Side-chain replacements in a minibinder for PTS ascorbate transporter subunit IIB

The target was PTS ascorbate transporter subunit IIB from Epulopiscium sp. Nele67-Bin004.

Target sequence, possibly one domain of the protein: MLKVKTVCGSGMASSVLIKLKIDKVFKSLGIEADLNHCTVEEAREQIEDIDVIFCEESLRGHFSEAEQKGKVVIGLENILSQAEIETKVQDQLVNR

Starting minibinder sequence: SNEELEELEELYRELERLLHDVEEAMREGRSTNEEIKGFSREELRELKEDVKELMERVERLKAAA

The two are predicted to dock like this:
Amino acid sequence: MLKVKTVCGSGMASSVLIKLKIDKVFKSLGIEADLNHCTVEEAREQIEDIDVIFCEESLRGHFSEAEQKGKVVIGLENILSQAEIETKVQDQLVNR
Amino acid sequence: SNEELEELEELYRELERLLHDVEEAMREGRSTNEEIKGFSREELRELKEDVKELMERVERLKAAA
């Protein structure tokens, strides 16, 4: 089971929506995940226990060390775009 | 608990505002909400359905609390 975190600076509704959209994409692809929202600081503190990070593209730079440790970091230009989420999950998680 | 209900009410209000913004964007072709600027009509429709789904889930959670 993948340990997945979402990290965004948007409001509460956007955070819940991105989680719903990722859950739908993972279910359609047969991916089992433990999906939770956290802050940049919380994600960096827990990085060893995280497999995948979704974040706004503008926040991606905070996770370069995580990428060096082999964690999957997926930056989103449109955090509410399910099509973008699906494409990037296939390209950066499934086909990596 | 009262804290759980307050959190659900705040989430519901935020979802209502987002729903309003999405519906306005679909009618008028523009929005002041930067999170949905530039979304196509199909992207707005998809987002609208997701927002409505979450609002229904929030209502059920409020009723169970």

Every structure and outcome described here was computed, and no affinity was measured.

The first variant carried E35L, in a loop of the binder. The original glutamate formed a hydrogen bond with the target's S14 and lay against its L80. Computed binding went up sharply, and the variant became the running best. The leucine gave up the hydrogen bond but touched both I79 and L80, while the binder's F39 exchanged its contact with the target's N78 for one with S81. This greasy stretch of target loop probably suited a hydrocarbon side chain better than a carboxylate, which is costly to remove from water.

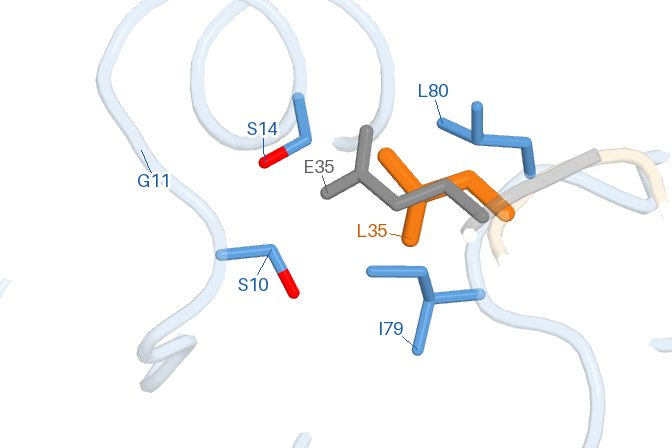
E35L, with the old side chain in gray, the new one in orange, and target residues S10, G11, S14, I79 and L80 in blue. The close-ups each come from a single predicted structure, whose polar contacts are dashed; the description keeps to bonds found in a majority of the models.

The next replacement, L44Y, lay in the binder's second helix, at a leucine that made no lasting contact with the target. The variant scored far below the running best, and its position on the target became uncertain. Interface contacts did not explain this, although the larger ring may have disturbed the binder's own packing.

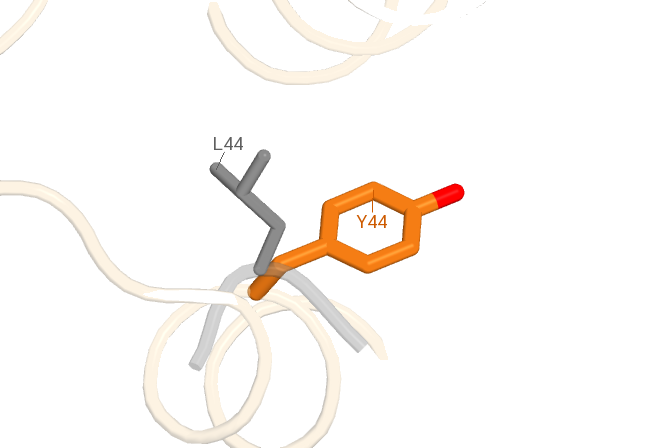
L44Y laid onto the earlier pose, with no target residue near enough to be drawn.

Further along that helix, D50Q replaced an aspartate that rested on the target's L20 and formed salt bridges with K21 and K24. Computed binding fell steeply, and no reliable complex was predicted. Glutamine can form hydrogen bonds but has no charge, so the likely cause was the loss of attraction to these lysines.

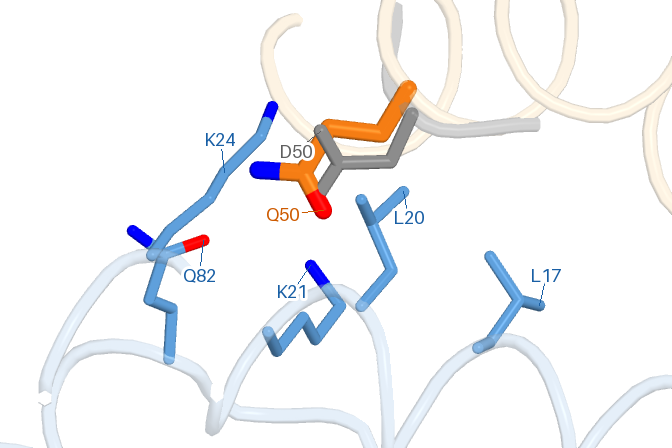
D50Q superimposed on the earlier pose, near target residues L17, L20, K21, K24 and Q82.

L47F, also in the second helix, changed a leucine that lay against the target's L17. The replacement was expected to hurt binding badly, and the binder could no longer be placed with confidence. Phenylalanine preserved the hydrophobic character of the site, but its broad, rigid ring may have needed more room than was available.

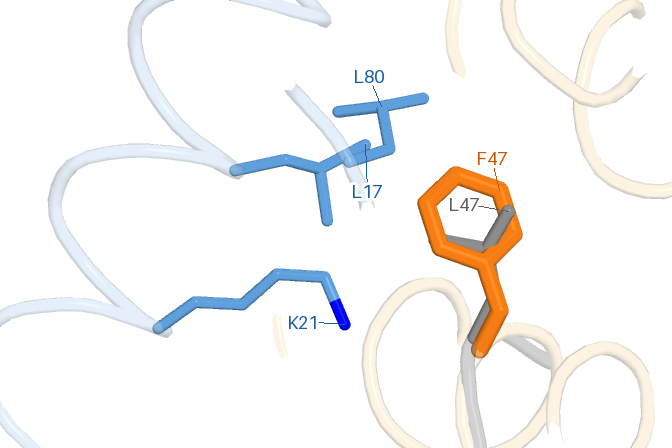
L47F laid onto the earlier pose, with target residues L17, K21 and L80.

In the binder's first helix, E10Q replaced a glutamate that touched the target's M12. The variant scored about level with the running best and was not carried forward. The glutamine only grazed M12, which suggested that neither the charge nor close contact mattered much here.

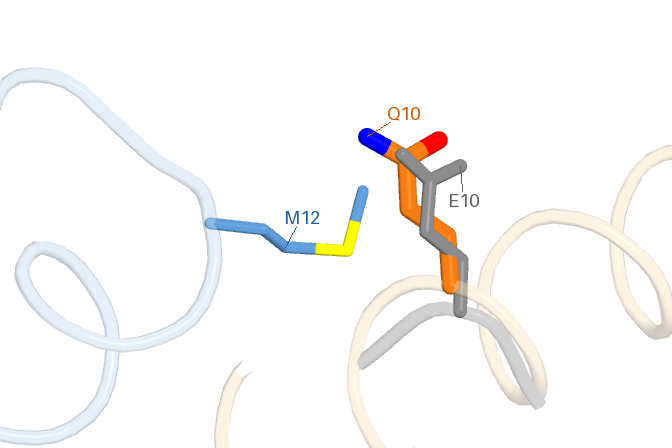
E10Q beside the target's M12.

One turn along, E14D shortened a glutamate that touched the target's M12 and formed hydrogen bonds with the backbone of M12 and A13. Computed binding went down sharply, leaving no dependable model of the complex. Aspartate kept the charge but was one methylene group shorter. Backbone hydrogen bonds demand precise distances and angles, and the shorter side chain probably could not reach.

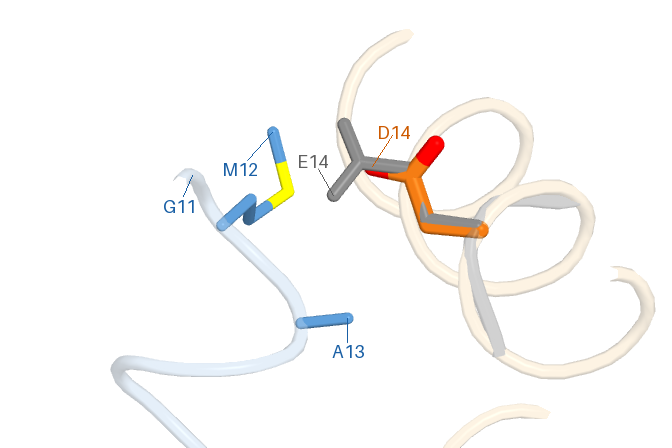
E14D superimposed on the earlier pose, with target residues G11, M12 and A13.

L35R returned to the binder's loop, where the leucine introduced earlier touched the target's I79 and L80. This variant scored far below the running best. The arginine kept those contacts and added a hydrogen bond to S10, a salt bridge with E56 and a backbone hydrogen bond with N78. Elsewhere, the binder's E14 gained contact with the target's A13, and F39 with N78. The added contacts did not account for the outcome. Since glutamate had also fared much worse than leucine, the cost of partly burying either charge here may have outweighed the bonds it made.

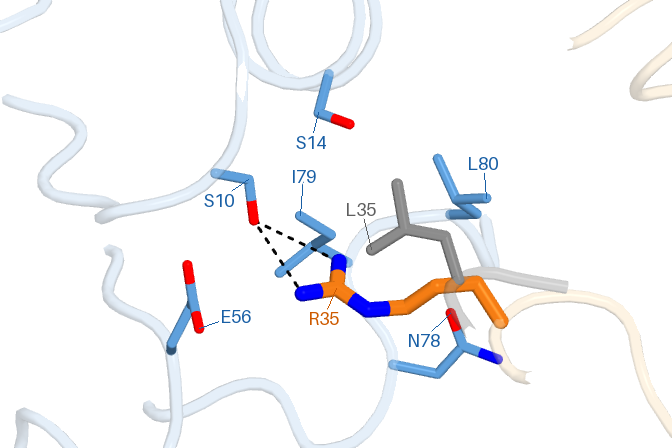
L35R among target residues S10, S14, E56, N78, I79 and L80.

E53N, in the second helix, replaced a glutamate that formed a salt bridge with the target's K24. It was expected to hurt considerably, and the prediction did not settle on a trustworthy arrangement. Asparagine was both shorter and neutral, so either lost reach or lost charge could have been responsible.

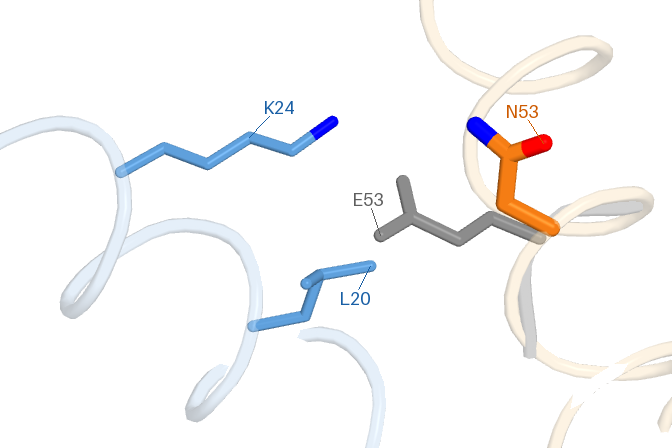
E53N laid onto the earlier pose, near target residues L20 and K24.

L18A trimmed a leucine in the first helix that only brushed the target's L17 and L80. Computed binding dropped a long way. The alanine made no consistent contact with the target, but the loss of such light contacts hardly explained so large an effect. The leucine may also have supported the binder's core or neighboring interface side chains.

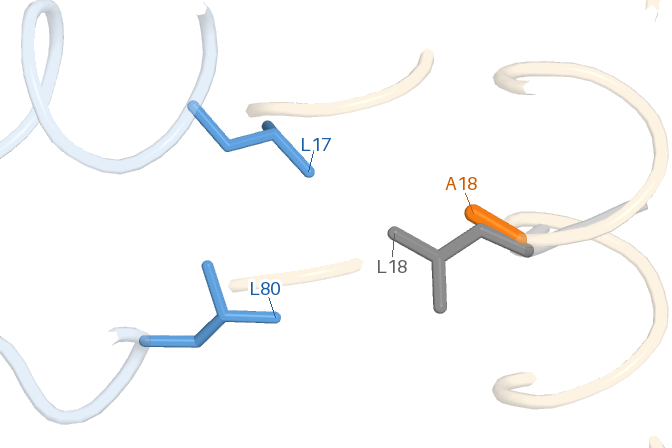
L18A with target residues L17 and L80.

With E53P, proline took the place of the second-helix glutamate paired with the target's K24. The variant scored far below the running best and had no well-defined placement. Proline could not form the salt bridge, and because it lacks a backbone amide hydrogen, it may also have distorted the helix.

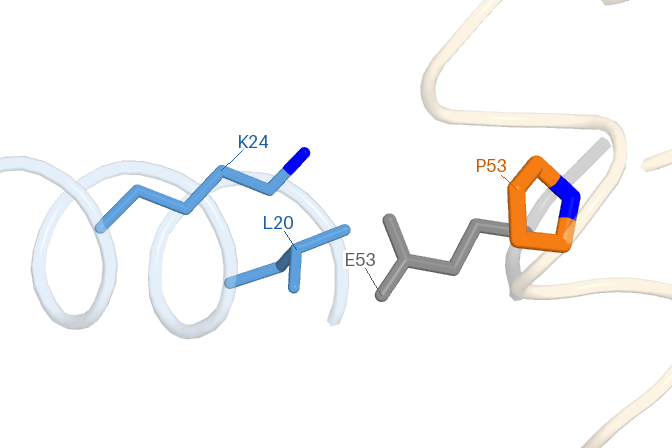
E53P superimposed on the earlier pose, with target residues L20 and K24.

L54I altered a leucine in the second helix that sat against the target's V16, L17 and L20. Computed binding went down markedly. Isoleucine touched the same residues, while the binder's F39 gained contact with the target's N78 and E10 lost contact with M12. These small shifts offered no clear explanation. Isoleucine branches closer to the backbone than leucine does, and may have fitted the helix or the hydrophobic patch less comfortably.

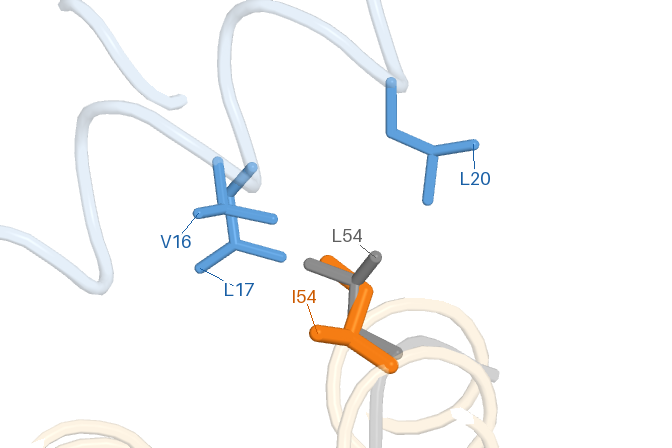
L54I against target residues V16, L17 and L20.

E53K reversed the charge of the second-helix glutamate that bridged to the target's K24. The replacement was expected to hurt greatly, and the modelled complex was unreliable. An attraction had probably become a repulsion between lysines.

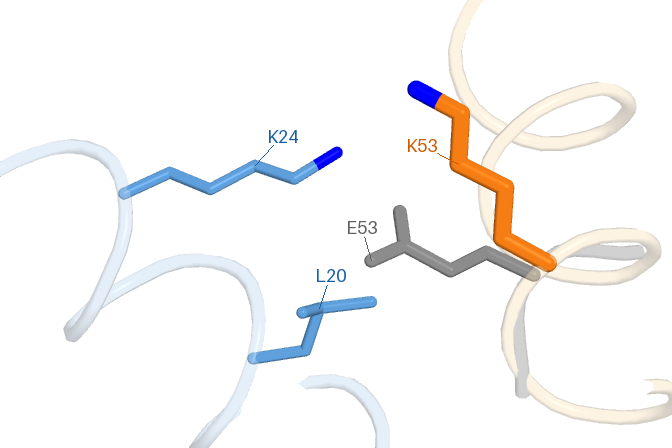
E53K laid onto the earlier pose, beside target residues L20 and K24.

V51A reduced a valine in the second helix that touched the target's L17. The variant scored far below the running best, with no convincing docked arrangement. Removing two methyl groups probably left a gap beside L17 and reduced the hydrophobic surface buried there.

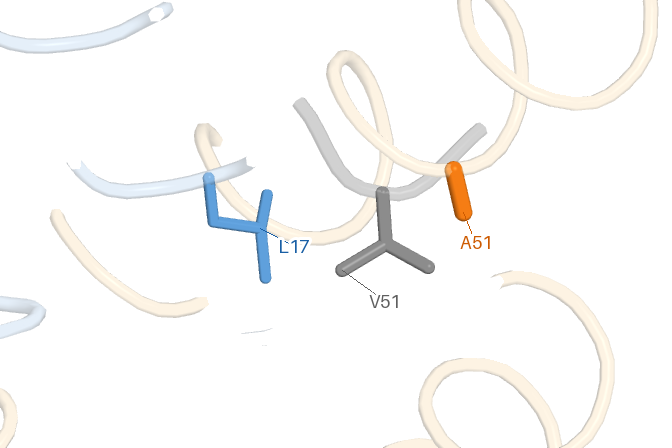
V51A superimposed on the earlier pose, next to the target's L17.

E53Q exchanged the second-helix glutamate facing the target's K24 for its amide counterpart. Computed binding fell heavily, and the binder's placement was again in doubt. Glutamine closely matches glutamate in size and is well suited to helices, so this was the clearest sign that the negative charge itself mattered. Its loss was common to all the replacements tried at this position.

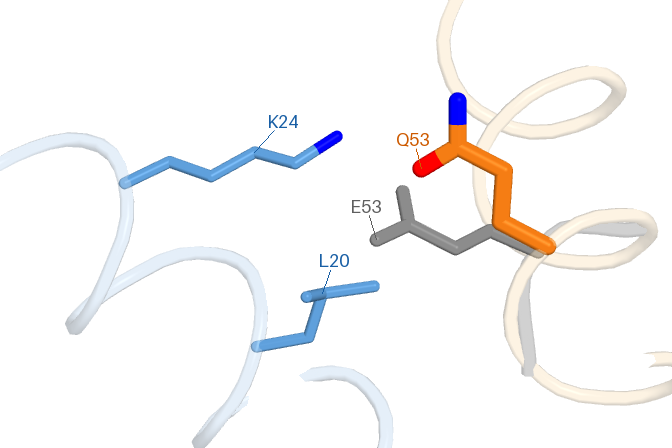
E53Q laid onto the earlier pose, with target residues L20 and K24.

L47N put asparagine in place of the second-helix leucine that contacted the target's L17. The replacement was expected to help, and the variant, which retained E35L, became the running best. The asparagine no longer rested on L17, but formed hydrogen bonds with the target's K21 and the backbone of L80. The binder's F39 also regained contact with the target's N78. Taken with the phenylalanine result, this suggested a confined site at the edge of the hydrophobic patch, where a compact amide could find polar partners.

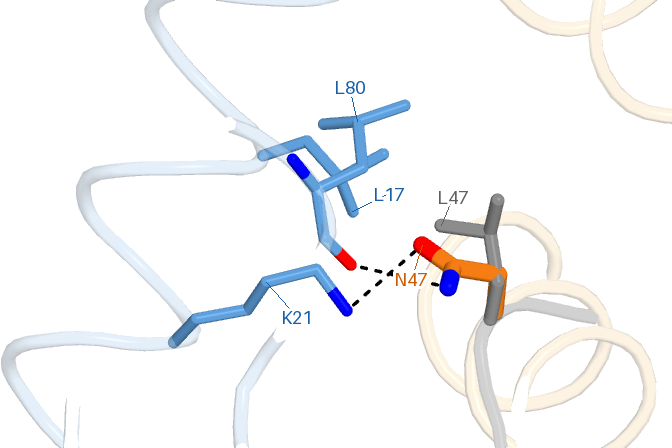
L47N among target residues L17, K21 and L80.

On this new background, L18N replaced the first-helix leucine that lightly touched the target's L17 and L80. The variant scored far below the running best, and no credible complex emerged. As with alanine, the direct contacts explained little. Both results were consistent with a need for a sizeable hydrophobic side chain here, perhaps to support the binder's fold.

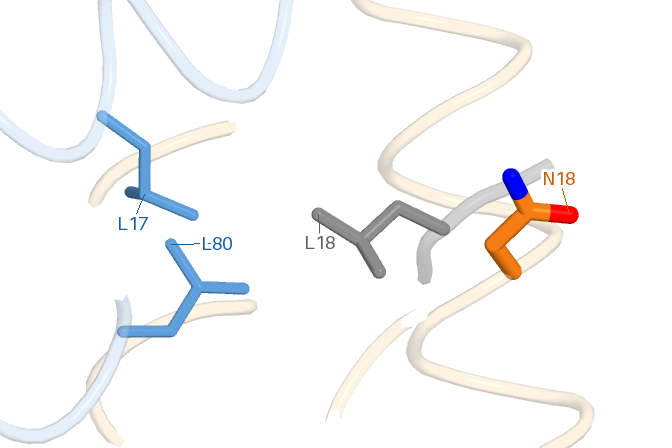
L18N superimposed on the earlier pose, near target residues L17 and L80.

F39M, in the binder's loop, replaced a phenylalanine that lay across the target's N78, L80 and S81. Computed binding went down, though less severely than in the preceding variant. Methionine kept only the contact with L80. Its narrow, flexible side chain probably covered the target loop less well than the flat aromatic ring.

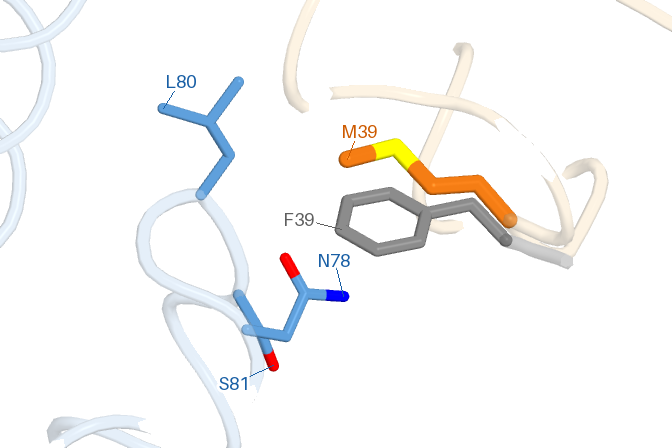
F39M with target residues N78, L80 and S81.

The best design overall therefore carried E35L and L47N. It scored far above the starting design, and its interface was predicted with confidence.

Final sequence: SNEELEELEELYRELERLLHDVEEAMREGRSTNELIKGFSREELRENKEDVKELMERVERLKAAA

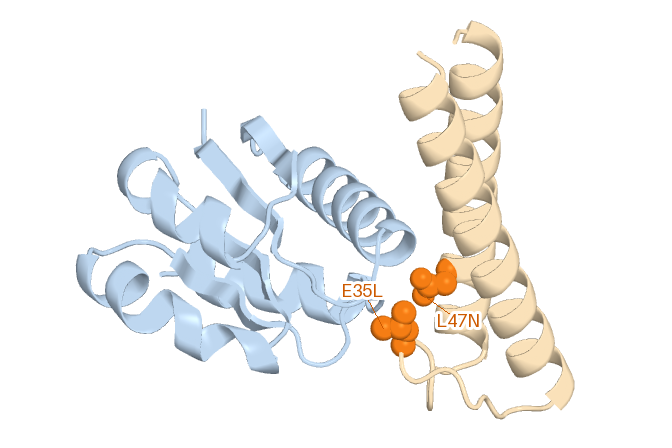
The whole final complex, with the target in pale blue, the binder in pale orange, and side chains that differ from the start as orange spheres.

For this target, the predictions favored hydrophobic cover of two surfaces. The helical face comprising M12, A13, V16, L17 and L20 was met by the binder's L11, L15, V51 and L54, although L11 and L15 were never varied. The target loop from N78 to S81 was met by leucine at binder position 35 and an aromatic ring at 39, with leucine retained at 18 near both surfaces.

Around this packing, the predictions favored specific polar partners: a full-length glutamate at binder position 14 for the backbone of the target's M12 and A13, negative charges at 50 and 53 for its K21 and K24, and asparagine at 47 for K21 and the L80 backbone. Position 10 tolerated a neutral amide. The changes predicted to weaken binding, and so best avoided, were loss of the acids at 50 or 53, a charge at 35, shortening at 14, 18 or 51, aromatic bulk at 44 or 47, methionine at 39, and isoleucine at 54.